The target is a recombinase family protein from Paraburkholderia.

Target sequence: MATGKRIGYARVSTEEQHLDLQLAALEAYGCDRVYSDHGISGGRFDRPGLRAALAAARTGSTLVVWRLDRLGRSLSDLATLVGNLGQRGVRIVSLTESLDTGSASGRFTFHMLAALAEFERG

Starting nanobody, numbered sequentially along its chain: QVQLQESGGGSVQAGGSLTLSCAASGYTDSINAIGWFRQAPGKENEGVAAILIASGSTTYADSVKGRFTISRDNAKDTVYLRMNSLKPEDTAIYYCASIVVYRGSAGFIQYWGQGTQVTVSS

The predicted pose of the binder on its target:
């Protein structure tokens, strides 16, 4: 039996109206569990919902977000997170950017993004 | 919004060469990277080559290294894929895609061209 779980994550900074859209999209995708964070000032990523989502994502799981900026503030933060999850065998899907690190095209796109992040550092 | 138009596709015998062009228009100053992807019948879309606009750095899929070269016109807005030593397995629809990264965010947008057919007969 397939064992991978679809773990959704949603975040809104100061408004509830967009959380409903994120949750509806994550539900339509078929997430087994959705974690969320609310109402914290912009630019902060210390979120218990995100930590719980990351802890629930095991080898073979998929982490699903509506948009990648729900996961971090910068391309560098994203590249680090996606790399760490990939090492654990966790796939990432972003519904808005249509990124799926489980596909050949998605892995290549992620490689391009990681290279862009490295150039910004350097 | 960015528009991409591929050209240069066609039929060639194994061992031959083709050069594809990707002309970008619209808000092209925002483009961070341009890449080529391909999809053969019955196979998933896969990345082929990419160039980061600011640094000029290039990357290639292992299956095309040494045979394909991605380059950019000094006048900007046009990216080329020179394909040498073509094999029947290179037969595919080739797509140009651009990446635009949102400032201050982990998000990005990919813009896709309509594709151009490359057929390599033995």
């Amino acid at each position: 039996m397939a064992t991978g779980k679809r773990i959704g994550y949603a975040r809104v900074s100061t408004e509830e109206q967009h959380l409903d859209l994120q949750l509806a999209a994550l539900e339509a995708y078929g997430c087994d569990r959705v974690y969320s964070d609310h109402g914290i000032s912009g630019g902060r990523f210390d979120r218990p919902g995100l930590r719980a989502a990351l802890a629930a994502a095991r080898t073979g799981s998929t982490l699903v977000v509506w948009r990648l900026d729900r996961l971090g503030r910068s391309l560098s933060d994203l590249a680090t997170l996606v790399g760490n999850l990939g090492q654990r065998g966790v796939r990432i899907v972003s519904l808005t950017e249509s990124l799926d690190t489980g596909s050949a095209s998605g892995r290549f796109t992620f490689h391009m993004l990681a290279a862009l992040a490295e150039f910004e550092r350097g | 919004q960015v528009q991409l138009q591929e050209s240069g596709g066609g039929s060639v015998q194994a061992g031959g060469s083709l050069t594809l062009s990707c002309a970008a228009s619209g808000y092209t100053d925002s483009i961070n990277a341009i890449g080529w992807f391909r999809q053969a019948p019955g196979k998933e879309n896969e990345g082929v080559a990419a160039i980061l606009i600011a640094s000029g750095s290039t990357t290639y899929a292992d299956s095309v290294k040494g045979r394909f070269t991605i380059s950019r016109d000094n006048a900007k807005d046009t990216v080329y894929l020179r394909m040498n030593s073509l094999k029947p397995e290179d037969t595919a629809i080739y797509y140009c895609a651009s990446i635009v990264v949102y400032r201050g965010s982990a998000g990005f947008i990919q813009y896709w061209g309509q594709g151009t057919q490359v057929t390599v007969s033995s």

All structures and binding changes here are a computational model's predictions, not measurements.

Round 1 tries A33Y+G35F+S105N. In the binder's CDR1, A33 grazes target M112 and L116, and G35 grazes M112. In CDR3, binder S105 shares a backbone hydrogen bond with target R73. On this prediction, the changes would make binding far weaker. No reliable pose emerges. Two new aromatic rings may crowd the interface, but no single change can be blamed.

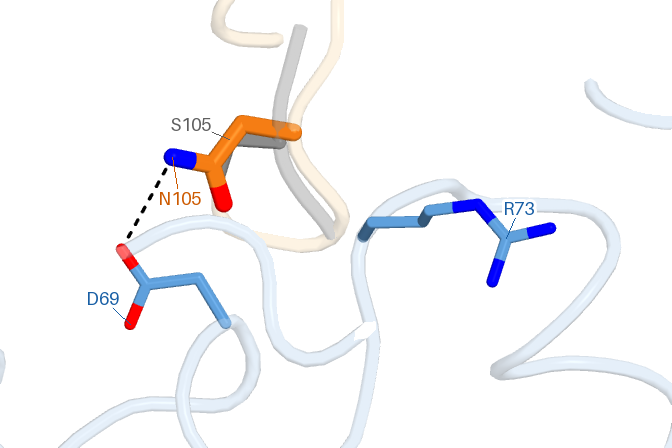
S105N near target D69 and R73, with the old side chain gray, the new one orange and target residues blue. These views use one predicted model apiece and draw its polar contacts as dashes; a bond that most other predictions lack is treated as absent in the text.

Round 2 makes V100I+R103P at two CDR3 positions without steady target contact. With these introduced, predicted affinity holds about steady, and the starting design remains the running best. Neither new residue engages the target, which probably explains the tolerance.

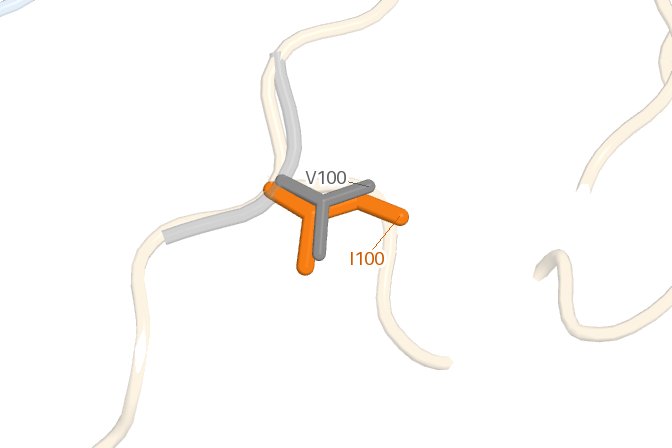
V100I, with no target residue near enough to draw.

Round 3 tries S55T+S105G+F108Q. Binder S55 rests on target F119, binder S105 bonds to the R73 backbone, and binder F108 sits among target L68, E97, L99, T109 and L113. Modeling suggests that the binder loses much of its affinity. The complex cannot be placed with confidence. A polar amide replacing a ring in a largely hydrophobic patch is a plausible cause, though it is not tested alone.

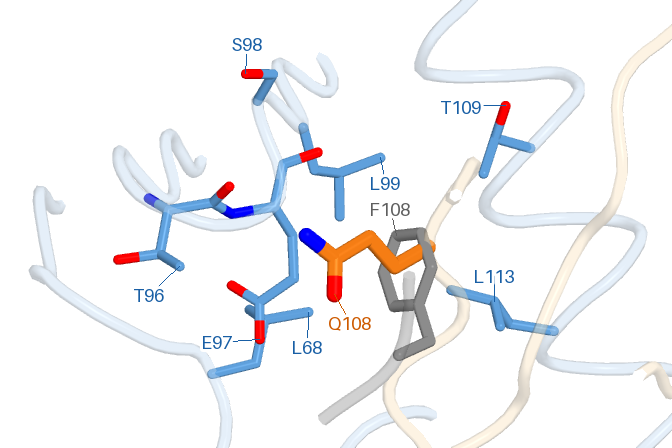
F108Q laid onto the earlier pose, among target L68, E97, L99, T109 and L113.

Round 4 makes G104N+A106P in CDR3, where G104 brushes target R73 and A106 lies against target L78. On this prediction, binding would be stronger, and the pair enters the running best. N104 still only brushes R73, while P106 reaches target D69, G72, R73 and S74 as well as L78. Binder V101 leaves target L75, and binder S105 loses its backbone bond. The contacts point to proline fitting the target loop and perhaps stiffening CDR3, but N104 may contribute.

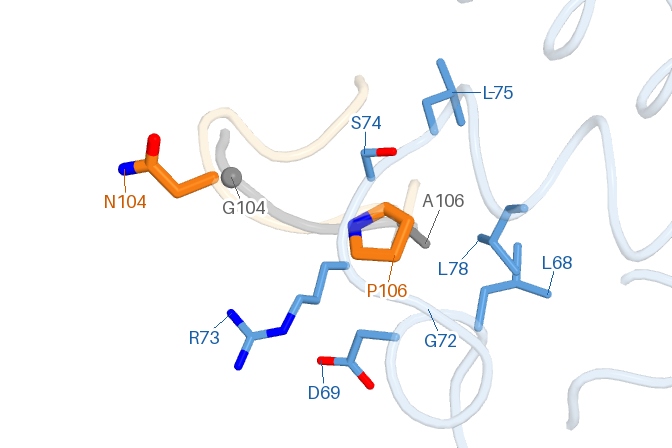
G104N+A106P beside target D69, G72, R73, S74 and L78.

Round 5 tries A33F+I99L. Binder A33 only grazes target M112 and L116, while I99 in CDR3 contacts M112 and L113. With the pair introduced, computed affinity rises, and both changes carry forward. F33 packs against M112 and L116, and binder L99 keeps L113. Binder L52 shifts from target A115 to F119, V101 gains target L116, and P106 gains target L75. The ring likely fills space over the hydrophobic helix face, although the two changes cannot be separated.

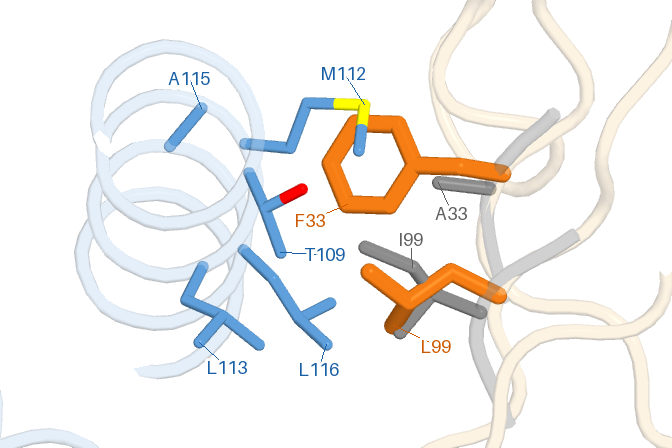
A33F+I99L against target M112, L113 and L116.

Round 6 makes L52R+P106T+F108Y. L52 in CDR2 touches target F119, P106 lines the target stretch from L68 to L78, and binder F108 occupies the patch around target L68 and L113. Modeling suggests a large loss of affinity. R52 and Y108 keep their predecessors' partners, T106 hydrogen-bonds to the backbone of target L68, D69 and G72, and binder A54 loses F119. A charge or hydroxyl against hydrophobic surface may be costly, but the contacts do not settle the cause.

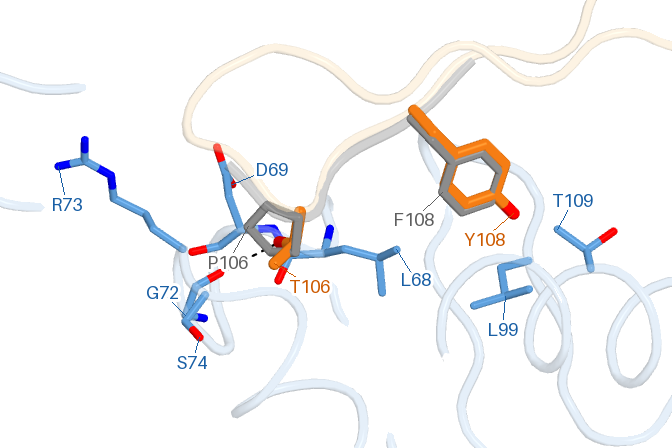
P106T+F108Y with target L68, D69, G72, L99 and T109.

Round 7 tries L52G+G107S. Binder L52 leans on target F119, and G107 in CDR3 skims target L68 and E97. On this prediction, binding would be about the same, so the running best stands. G52 has no steady contact, while S107 hydrogen-bonds to target R67, E97 and the D69 backbone, and framework F37 gains target M112. The gains may offset the lost leucine packing.

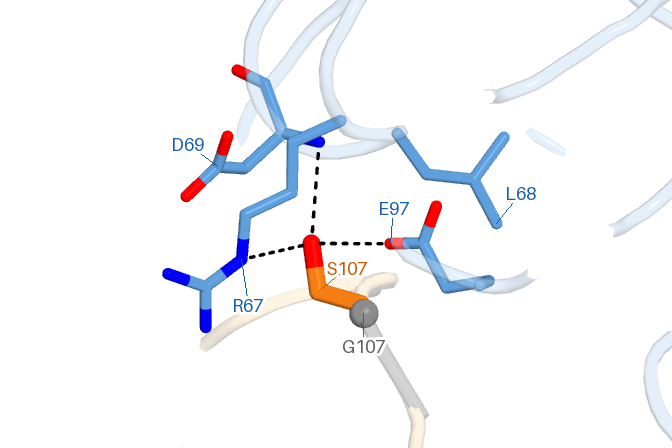
G107S among target R67, L68, D69 and E97.

Round 8 makes A50I+G107N. A50 in CDR2 sits against target F108 and M112, and binder G107 skims L68 and E97. With these introduced, predicted affinity falls sharply. I50 keeps the same partners, N107 hydrogen-bonds to target D69, and P106 loses target G72. Either larger side chain may be too bulky for its site, outweighing the new bonds.

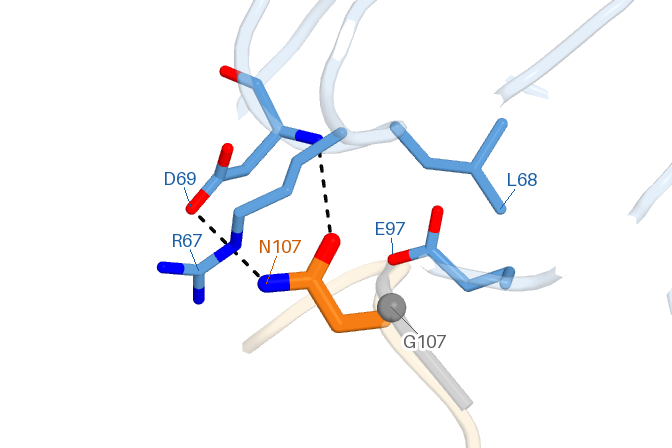
G107N among target R67, L68, D69 and E97.

Round 9 tries N104Q+P106Y+F108K. Binder N104 brushes target R73, P106 lines the L68 to L78 stretch, and binder F108 fills its hydrophobic patch. Modeling suggests that the binder loses a great deal of affinity. Q104 and K108 make no steady contact, and Y106 only grazes target D69. This part of CDR3 seems to let go, plausibly because lysine cannot stand in for a buried ring.

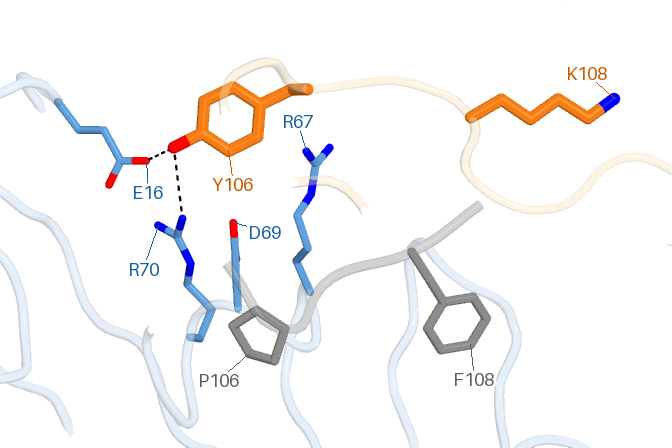
P106Y+F108K, with the old binder laid onto the new pose, near target E16, R67, D69 and R70.

Round 10 makes F33V+G107Y. Binder F33 covers target M112 and L116, and G107 lies lightly against L68 and E97. On this prediction, binding would be weaker. V33 retains only M112, while Y107 rests on target R67 and E97. Binder L52 slips from F119 to A115, and P106 loses G72. Valine may be too short to span the helix face, though the tyrosine could also disturb CDR3.

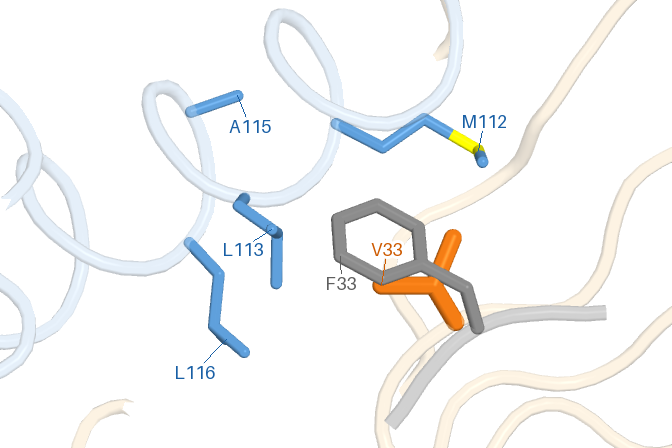
F33V beside target M112, L113, A115 and L116.

Round 11 tries N32K+F33M+Q110E. Binder N32 touches target L116, F33 covers M112 and L116, and Q110 in CDR3 grazes T109 and M112. With these introduced, modeled affinity drops steeply. K32 keeps L116, M33 holds only M112, and E110 grazes T109. Binder L52 trades target F119 for M112 and A115, and P106 loses L68. Position 33 again gives up L116, which may matter, but the new charges confound the comparison.

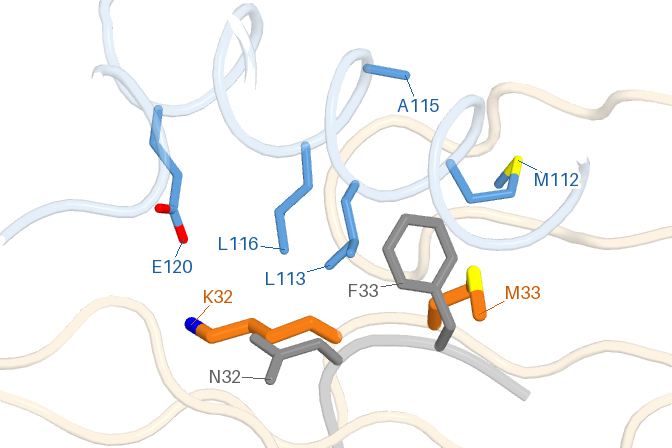
N32K+F33M near target M112, L116 and E120.

Round 12 makes L52G+P106T. Binder L52 contacts target F119, and P106 contacts target L68, D69, G72, R73, L75 and L78. Modeling suggests that the binder roughly retains its affinity, and the running best is unchanged. G52 gives up F119, while T106 keeps broad packing and bonds to the backbone of L68, D69 and G72. Threonine appears acceptable here, which shifts suspicion for round 6 toward L52R or F108Y.

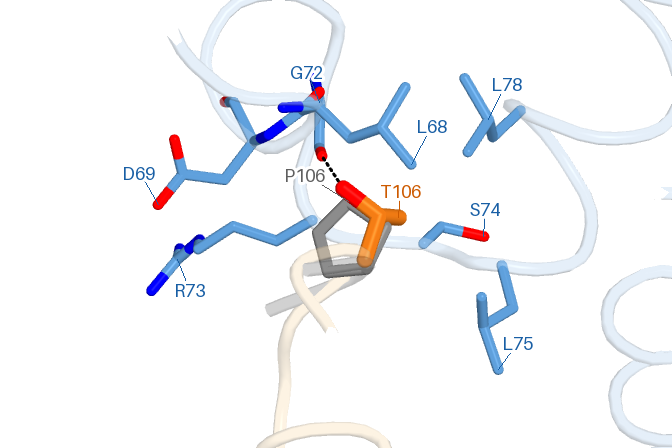
P106T along target L68, D69, G72, R73 and L78.

Round 13 tries L99I+S105D. Binder L99 rests on target L113, and binder S105 now just brushes target D69 and R73. On this prediction, the pair would weaken binding. I99 only grazes target T109 and L113. D105 forms a salt bridge with target R67 but also sits close to the negative D69. Repulsion, looser packing at 99 or both may outweigh the bridge.

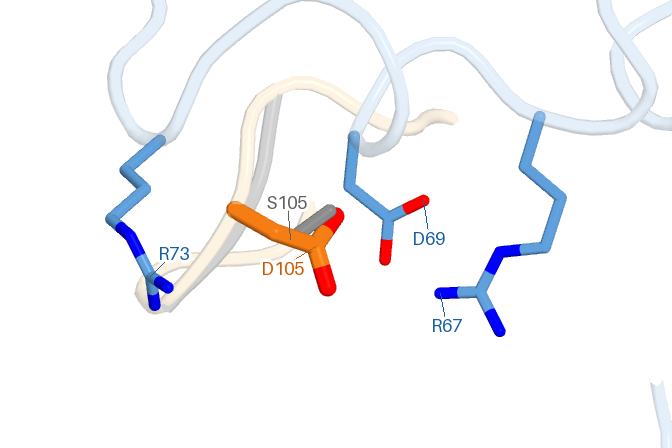
S105D near target R67, D69 and R73.

Round 14 makes F33L+N104G+F108N. Binder F33 covers target M112 and L116, N104 brushes R73, and binder F108 fills the patch around target L68 and L113. With these introduced, predicted affinity falls a long way. There is no dependable pose from which to read contacts. As in rounds 3 and 9, a polar replacement for binder F108 accompanies a large loss, suggesting that the ring is an anchor.

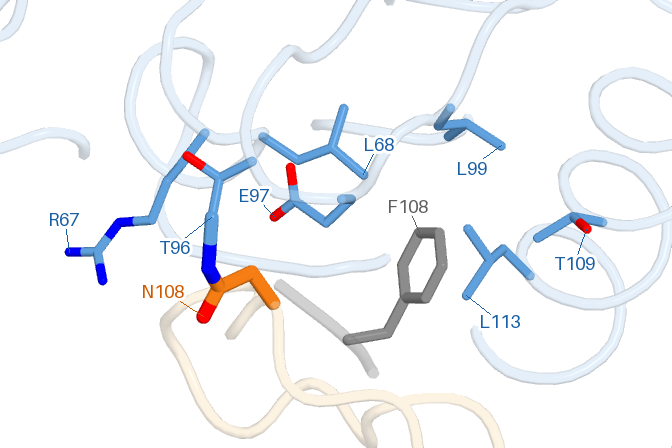
F108N among target L68, E97, L99, T109 and L113.

Round 15 tries S55K+P106Q. S55 in CDR2 touches target F119, and P106 lines the L68 to L78 stretch. Modeling suggests that the binder loses affinity. K55 stays on F119. Q106 contacts target L68, D69 and L78 and bonds to the G72 backbone, but no longer packs against R73 or L75. Flexible glutamine may fit less snugly, and the lysine may carry its own cost.

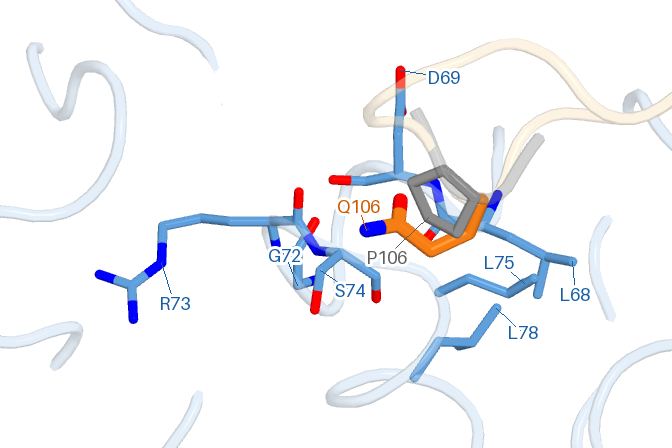
P106Q along target L68, D69, G72, L75 and L78.

Round 16 makes S105D+P106Y. Binder S105 brushes target D69 and R73, and P106 nestles along the same stretch. On this prediction, binding would be weaker. Y106 packs widely and bonds to the backbone of target L68 and G72, while D105 again bridges to R67 close to D69. Both designs carrying this aspartate fare worse, consistent with charge repulsion, though strain from the tyrosine is not excluded.

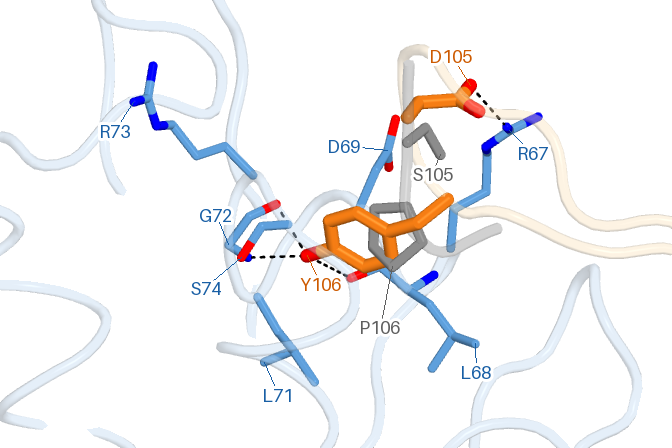
S105D+P106Y with target R67, L68, D69, G72 and R73.

Round 17 tries L52G+T59L+G107S. Binder L52 touches target F119, T59 in CDR2 touches target F108, and G107 skims target L68 and E97. With these introduced, computed affinity rises, and this becomes the running best. L59 spans target F108, H111 and M112. S107 rests on target R67 and bonds to E97 and the D69 backbone, while G52 has no steady contact. Binder F37 gains M112, and binder L99 loses L113. Round 7 differs only in lacking T59L and is about neutral, so leucine earns the credit in this background, probably by covering more of the helix.

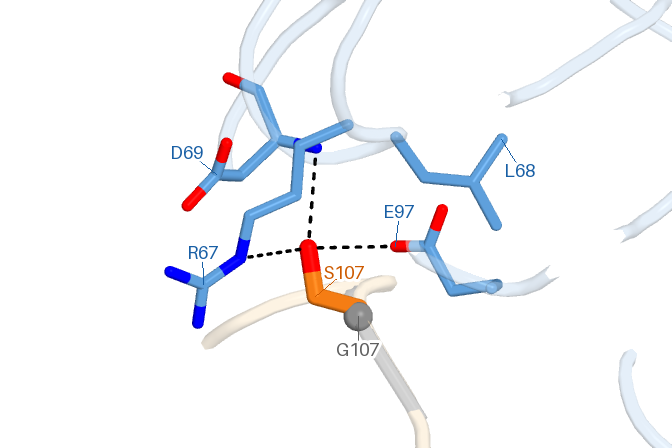
G107S beside target R67, L68, D69 and E97.

The best design overall is that of round 17, carrying A33F+L52G+T59L+I99L+G104N+A106P+G107S. It is predicted to bind far more strongly than the start, with a confidently modeled interface.

Final sequence: QVQLQESGGGSVQAGGSLTLSCAASGYTDSINFIGWFRQAPGKENEGVAAIGIASGSTLYADSVKGRFTISRDNAKDTVYLRMNSLKPEDTAIYYCASLVVYRNSPSFIQYWGQGTQVTVSS

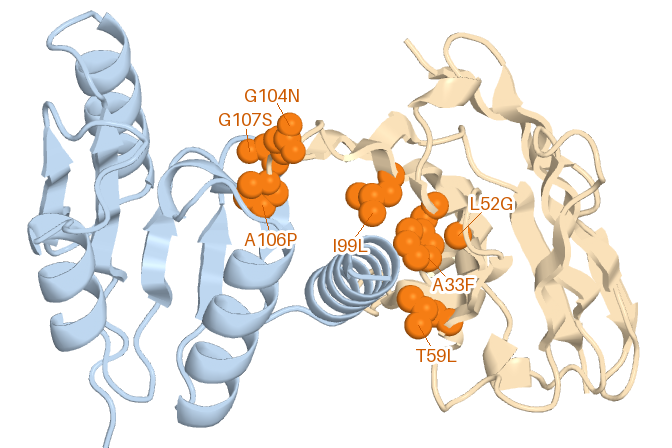
The whole final complex, with the target pale blue, the binder pale orange and side chains that differ from the start as orange spheres.

The predictions favor hydrophobic cover along the target helix bearing F108, M112, L116 and F119. On the binder, that means phenylalanine at 33 and leucine at 59, supported by N32, F37 and a small A50, with A54 and S55 on target F119. The side chain at binder 52 appears dispensable. Framework E44 and N45 add hydrogen bonds to the backbone of target A104 and S105.

In CDR3, they favor phenylalanine at 108 against target L68, L99 and L113, and a compact residue at 106, proline or possibly threonine, along the target loop around G72. Position 107 accommodates glycine or a serine that can bond to target D69 and E97.

They disfavor replacing binder F108, even with tyrosine, losing the ring at 33, adding bulk at 35 or 50, going larger than serine at 107, and placing aspartate at 105 beside target D69. Designs with a positive charge at binder 32, 52 or 55 also fare worse. Each of these warnings is inferred from combined changes, but together they suggest that extra hydrogen bonds or a salt bridge do not make up for a poorer fit.